# Fitting a minibinder to a DUF3261 protein

How can a small helical protein cover a mixed surface, where greasy strand residues lie among arginines and loops that offer backbone hydrogen bonds? Nonpolar groups favor burial, while buried polar groups need partners to replace water. This was the problem posed by a DUF3261 domain-containing protein from Halopseudomonas.

Target sequence: MLKRALGGLLLALWLSGCVMQPAPAPSLAALPVAPAQTLQLRFEHAGETHLMIGVLRRDTDSLRLALLSPQGQRLLSWQRDASGAHMESAVWQPPFDAEWLGSRLAWSLWPAEALHQAFAGSRWTLQGSPQQRAIYYRKQLIAKVKMDGHCRLIDDLDAGYQLTITVADAARNTMPCPSF

Starting 94-residue binder: DIAEEIKEQLEDIIEVAKDFFGDETPEERGFIIDPIFDPNDPDDKEALKTVIFIIFGNLLEVLEKMKDDEDAKELYKEVLEKRDEFEELVEENQ

The two are predicted to dock like this:
């Protein structure tokens, strides 16, 4: 009886060791400080499209994002500071945690050099040009990122979603971003 | 009841605008506005302005697709009037 329980426990511990490690976060200091930005987000997954409004604040010591429904209902508050990434949902239970969201945001926001430094010594790597990035875990392609003017396109091959981010300006006629 | 929700949202937007852009005594912010916004930060005022114009555009787009509904036509006009009121509040308090 006891040896069977120990055998089952040991097997469970071995299986837990196969989980993909989170992508290392780049330094907050390496992110250029900029005025708050309003974003229009198009999240595509499993043939469904979800639209959101985002407000991104970039301070020296923090990065904060508020996500709203297209009608302005608060969905999610996310932030990263010296203590880590934190998230609070209001009327929505997101399918991801704060560290996951933070890593996917960082792949389009930080300079390539900061991402290389963050990934150094880890199983994560970045390849590509300033406008096109490929993100790997070991040898598996996890995501592709394109950055083109006011558009940021993220194709997350591991999670099977596509995210299009358009930087919005109420006073400007901004061309729509291409979809994948 | 969808029309009632939109009318309530329009009133909440105008009340938030009075707090952020007007001379009015601060009121409670509506649930459509994220508490991350600081009314004393010029960058937050600009971001909030952009968010609110996007929301107006989204509401107009939904109502435009219902053009054969007389209630939707009337609500479309009301959204336009509130957008104009919001623009006036923003410009008067630059």

Every structure and binding outcome here was predicted by computer, and none was measured. In each trial, a script made substitutions in the reference, the best binder so far.

## Trial 1: I32T, I36N, D43E

Binder I32 grazed target L68 and G72, I36 lay against target R57 and R64, and D43 met target P35. The variant scored below the reference. N36 kept a backbone hydrogen bond to R57 but lost the packing, a possible cause. T32 only brushed target R74, and E43 stayed on P35.

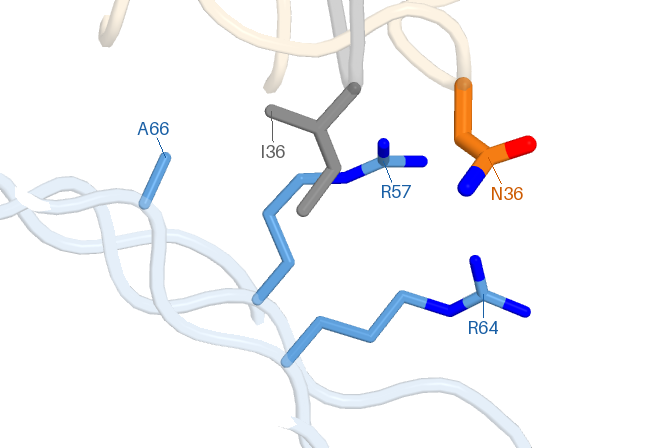
Binder I36N near target R57, R64 and A66, with the old side chain gray, the new one orange and target residues blue. Only one of the repeated predictions is pictured each time, with dashes for its possible hydrogen bonds; the description keeps to bonds found in a majority of the models.

## Trial 2: I36K, I55K

Binder I36 rested on target R57 and R64, while I55, in helix 3, nestled against target I53, Q71 and G72. By the model, this variant was far less likely to bind, and it had no reliable placement. Either lysine could have been responsible, one by approaching arginines, the other by burying a charge.

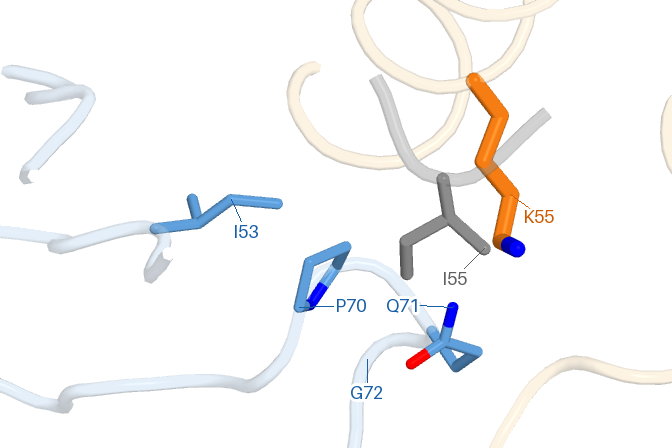
Binder I55K with target I53, P70, Q71 and G72.

## Trial 3: D44Q, I55E

Binder D44 formed a salt bridge with target R57, and I55 covered target I53. The pair came out far behind in the prediction, with no dependable pose. Removing an ion pair and charging a sheltered position were both plausible costs.

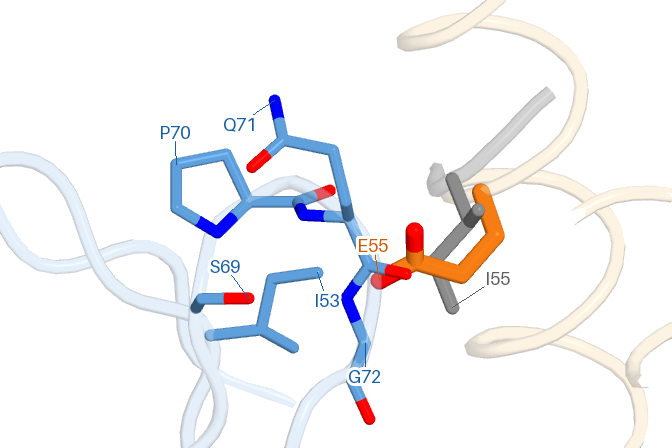
Binder I55E, laid onto the reference pose, near target I53, Q71 and G72.

## Trial 4: D34S, N58E

Binder D34 touched target A66 and R74 and hydrogen-bonded to target S77, while N58 bonded to the backbone of target P70. Much weaker binding was predicted. S34 made no lasting contact, and E58 merely skimmed target Q40 and P70. Losing these polar links probably hurt, since glutamate cannot donate a hydrogen bond as asparagine does.

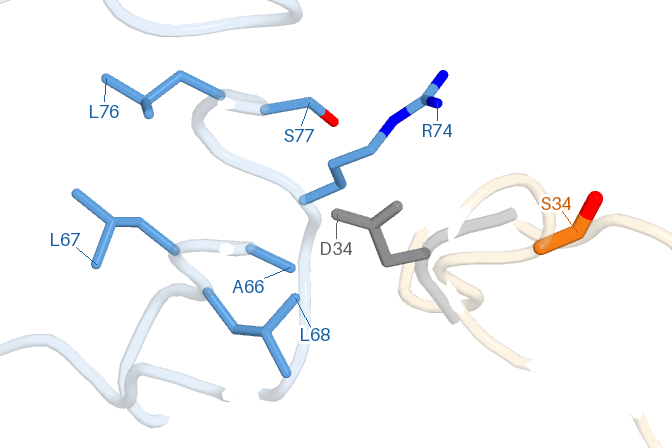
Binder D34S near target A66, R74 and S77.

## Trial 5: I32R, F37M, I54V

Binder I32 lay at the fringe, F37 covered target V55, and I54 met target Q40 and I53. These substitutions were predicted to destabilize the complex. M37 and V54 kept their partners, and R32 grazed target R74. Binder Q9 lost its hydrogen bond to target Q71, which may have outweighed a new salt bridge from binder E87 to target R172.

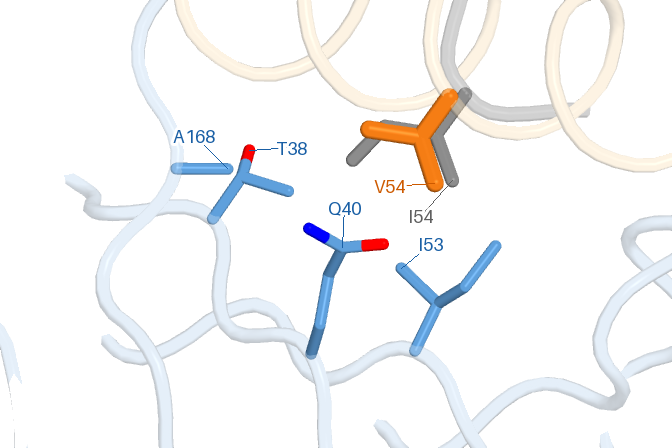
Binder I54V with target T38, Q40, I53 and A168.

## Trial 6: F31W, A47F, I55S

Binder F31 brushed target G72 and R74, the backbone of A47 bonded to target T38, and I55 sat against target I53. The design scored far below the reference and could not be placed with confidence. Phenylalanine may have crowded a close backbone approach, or serine left nonpolar surface uncovered.

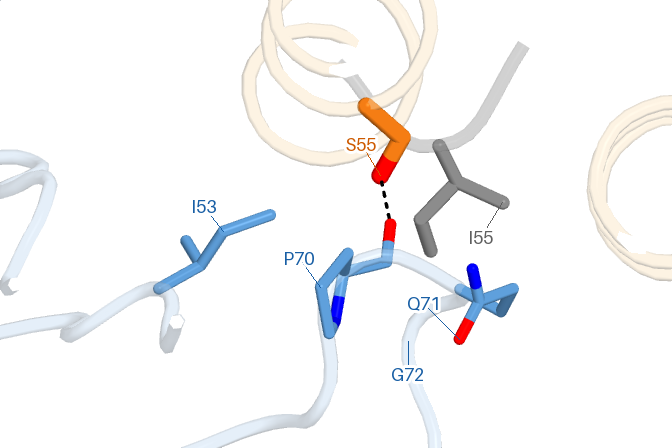
Binder I55S with target I53, P70, Q71 and G72.

## Trial 7: D43S, F53L, N58F

Binder D43 touched target P35, F53 grazed target A170, and N58 hydrogen-bonded to target P70. The prediction was essentially unchanged, so the reference stayed. S43 and L53 kept the old contacts, while F58 spread across target Q40, L51, I53 and P70. That packing may have repaid the lost hydrogen bond.

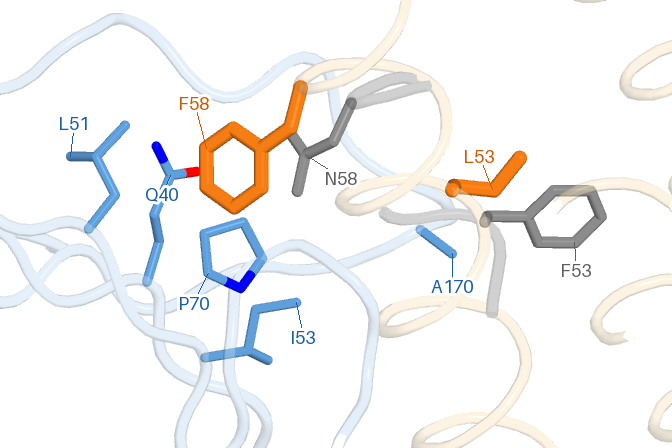
Binder N58F and F53L with target Q40, L51, I53, P70 and A170.

## Trial 8: Q9N, F37L

Binder Q9 leaned on target Q71 and bonded to its backbone, and F37 covered target V55. The variant came out about level and was not kept. N9 preserved the hydrogen bond and L37 the packing, suggesting that smaller side chains of similar chemistry sufficed.

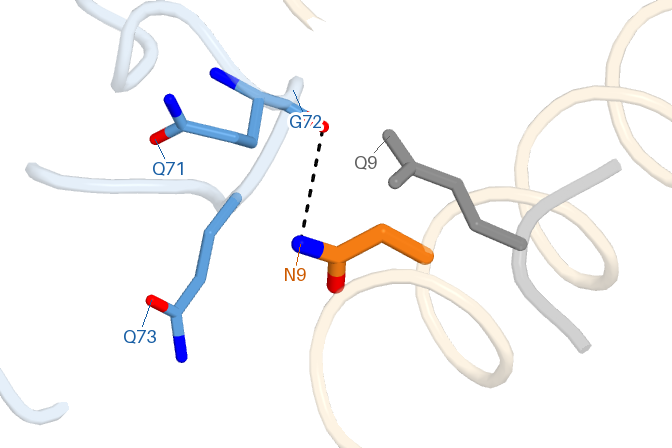
Binder Q9N beside target Q71, G72 and Q73.

## Trial 9: E5Q, V51L, L59Q

Binder E5 had no stable partner, V51 touched target T38 and I53, and L59 skimmed target Q71. Predicted to bind more tightly, this design became the reference. Q59 hydrogen-bonded to the Q71 backbone as binder Q9 gave up that role. L51 retained valine's partners, and Q5 brushed target Q73. A snugger fit around this target loop may have helped, though no substitution was tested alone.

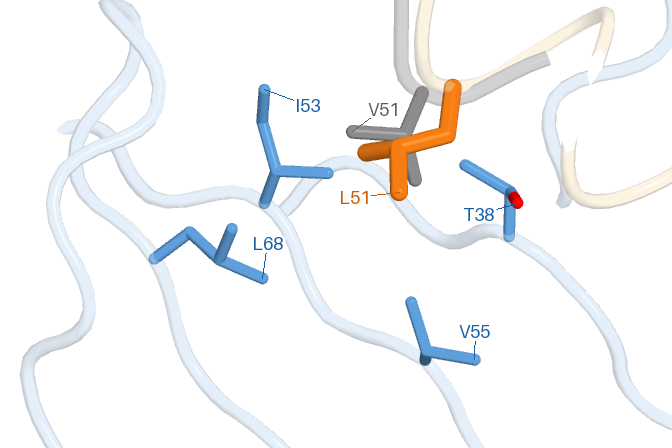
Binder V51L with target T38, I53, V55 and L68.

## Trial 10: A47V, N58I, Q59P

Binder A47 lay against target A36 and Q37 and bonded to target T38, while N58 and Q59 held the backbone of target P70 and Q71. The model judged binding far less likely and found no trustworthy pose. Neither isoleucine nor proline could supply those side-chain hydrogen bonds, and proline probably distorted helix 3.

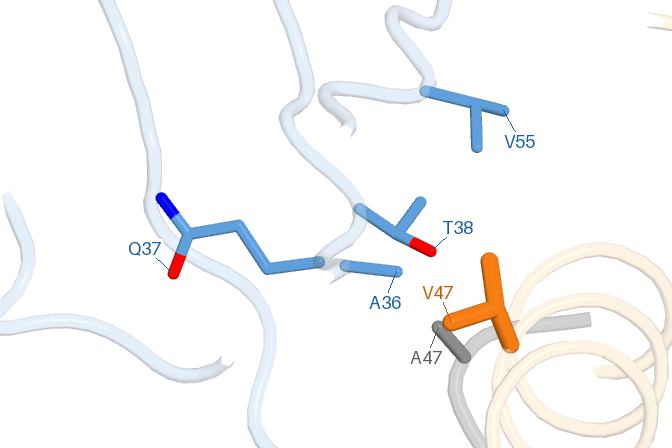
Binder A47V near target A36, Q37, T38 and V55.

## Trial 11: L51A, N58P

Binder L51 covered target T38 and I53, and N58 bonded to target P70. A large destabilization was predicted, and the docking was uncertain. Alanine may have left a cavity, while proline again threatened the helix.

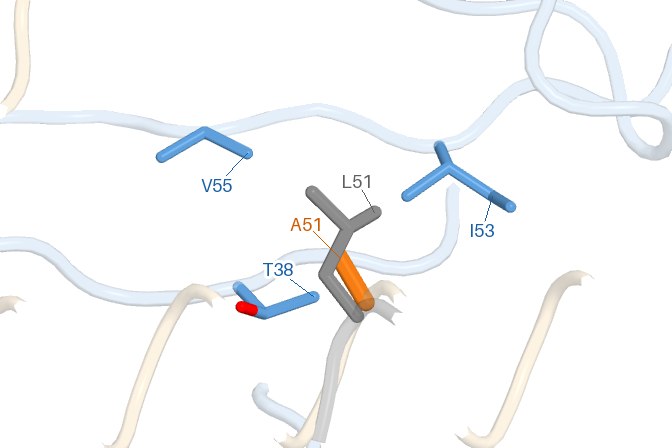
Binder L51A with target T38, I53 and V55.

## Trial 12: P35Y, T50I

Binder P35 only grazed target R64, and T50 touched target T38 and A168. The pair came out ahead in the prediction and was carried forward. Y35 lay against target R64 and S77, with hydrogen bonds to R64 and the backbone of target W78 and Q79. I50 also reached target D169, and binder L51 gained target V55 and L68. Broader coverage of the strands was the likely benefit.

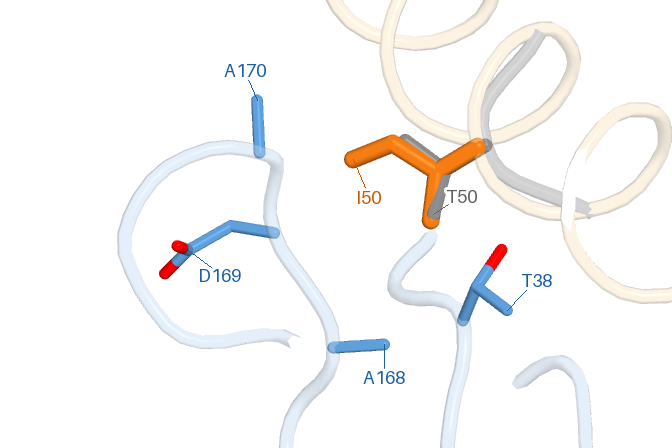
Binder T50I with target T38, A168, D169 and A170.

## Trial 13: I36Q, D43W, D44Q

Binder I36 now contacted target V55, R64, L65 and A66, D43 met target P35, and D44 bonded to target A36 and paired with target R57. Weaker binding was predicted. Q36 hydrogen-bonded to R57 and R64, and W43 added target A34, but neutral Q44 could not keep the salt bridge. That loss, alongside hydrogen bonds lost by binder Y35, may explain the decline.

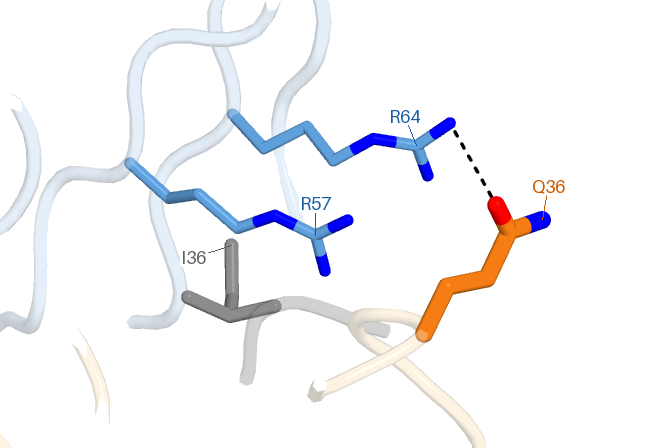
Binder I36Q near target R57 and R64, with the reference laid onto the new pose.

## Trial 14: D38E, I55R

Binder D38 brushed target R57, and I55 pressed against target Q71 and G72. The variant fell far below the reference in the prediction, without a credible pose. D38E was conservative, so suspicion fell on the bulky, charged arginine, consistent with the earlier polar replacements at 55.

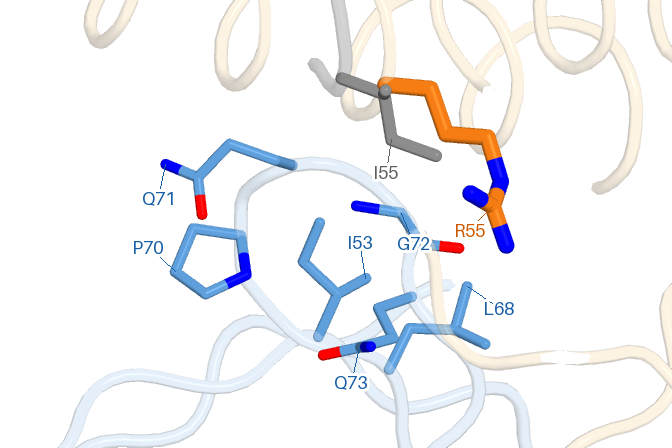
Binder I55R, laid onto the reference pose, near target I53, Q71 and G72.

## Trial 15: I36G, I55V

Binder I36 lay across target V55 and R64 to A66, and I55 met target Q71 and G72. These substitutions were predicted to stabilize the complex, giving a new reference. G36 made a backbone hydrogen bond to target R57, and binder V55 touched target I53, Q71 and G72. Binder I13 and F31 gained packing against target G72 and L68, respectively. The smaller residues perhaps let the binder settle while position 55 stayed nonpolar.

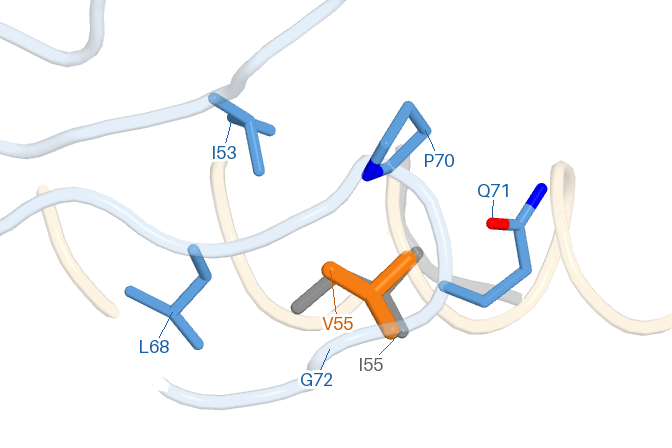
Binder I55V with target I53, L68, P70, Q71 and G72.

## Trial 16: D12E, D19V

Binder D12 skimmed target G72 and R74, and D19 had no persistent target contact. The result scored below the reference. E12 formed a salt bridge with R74 and V19 remained uninvolved, but binder I13, F37 and L48 lost contacts. The ion pair apparently did not compensate.

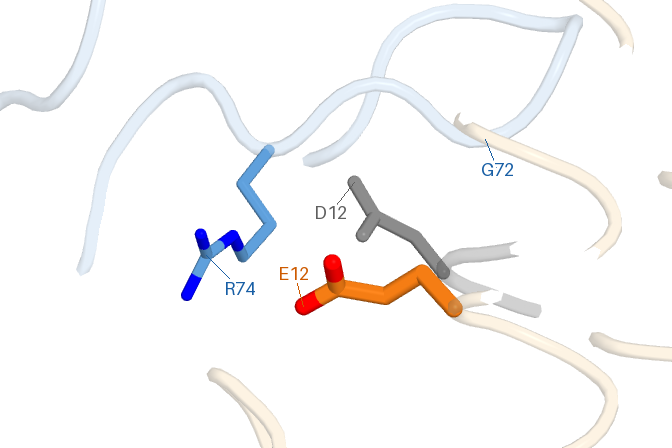
Binder D12E beside target G72 and R74.

## Trial 17: Q9N, I33E

Binder Q9 lay along target Q71, G72 and Q73, while I33 made no regular target contact. By the model, the variant was less likely to bind. N9 kept its neighbors and added a hydrogen bond to Q71, and E33 stayed off the target, so their contacts did not explain the result. Q9N had been tolerated earlier, hinting that I33E disturbed the binder's own packing.

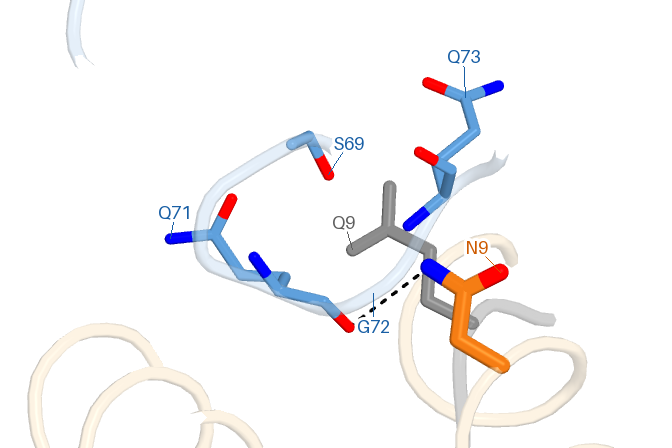
Binder Q9N with target S69, Q71, G72 and Q73.

## What this target wants

The best design came from trial 15 and carried E5Q, P35Y, I36G, T50I, V51L, I55V and L59Q. It scored far above the start, with a confidently predicted interface.

Final sequence: DIAEQIKEQLEDIIEVAKDFFGDETPEERGFIIDYGFDPNDPDDKEALKILIFIVFGNQLEVLEKMKDDEDAKELYKEVLEKRDEFEELVEENQ

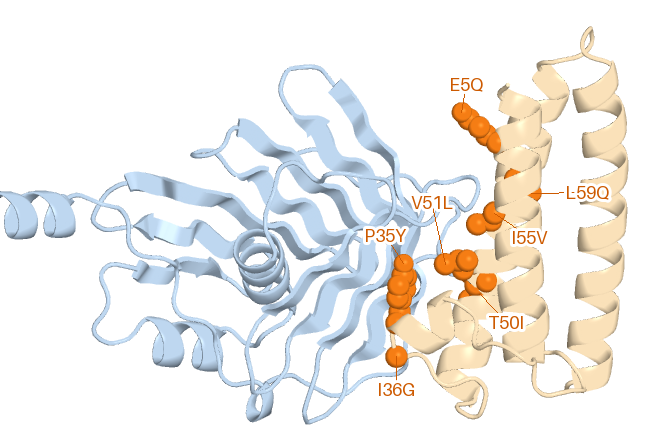
The final complex, with the target pale blue, the binder pale orange and side chains that differ from the start as orange spheres.

Because substitutions came in groups, individual preferences are inferences. The predictions favor a nonpolar face on helix 3, with binder I50 against target T38 and A168, and L51, I54 and V55 around target I53. Binder F37 and L48 cover target V55, and aromatic Y35 extends the interface to target A66 and S77.

Around that core, the predictions favor acidic binder D41 and D44 beside target R57. They also favor amides at binder 58 and 59 for the backbone of target P70 and Q71, although phenylalanine was tolerated at 58. Small residues appear to suit binder 36 and 47, where the backbone makes the hydrogen bonds.

The predictions argue most consistently against charged or polar side chains at binder 55. They also discourage proline within helix 3, bulk at 47, alanine at 51, loss of the charge at 44, and new polar contacts bought at the expense of packing.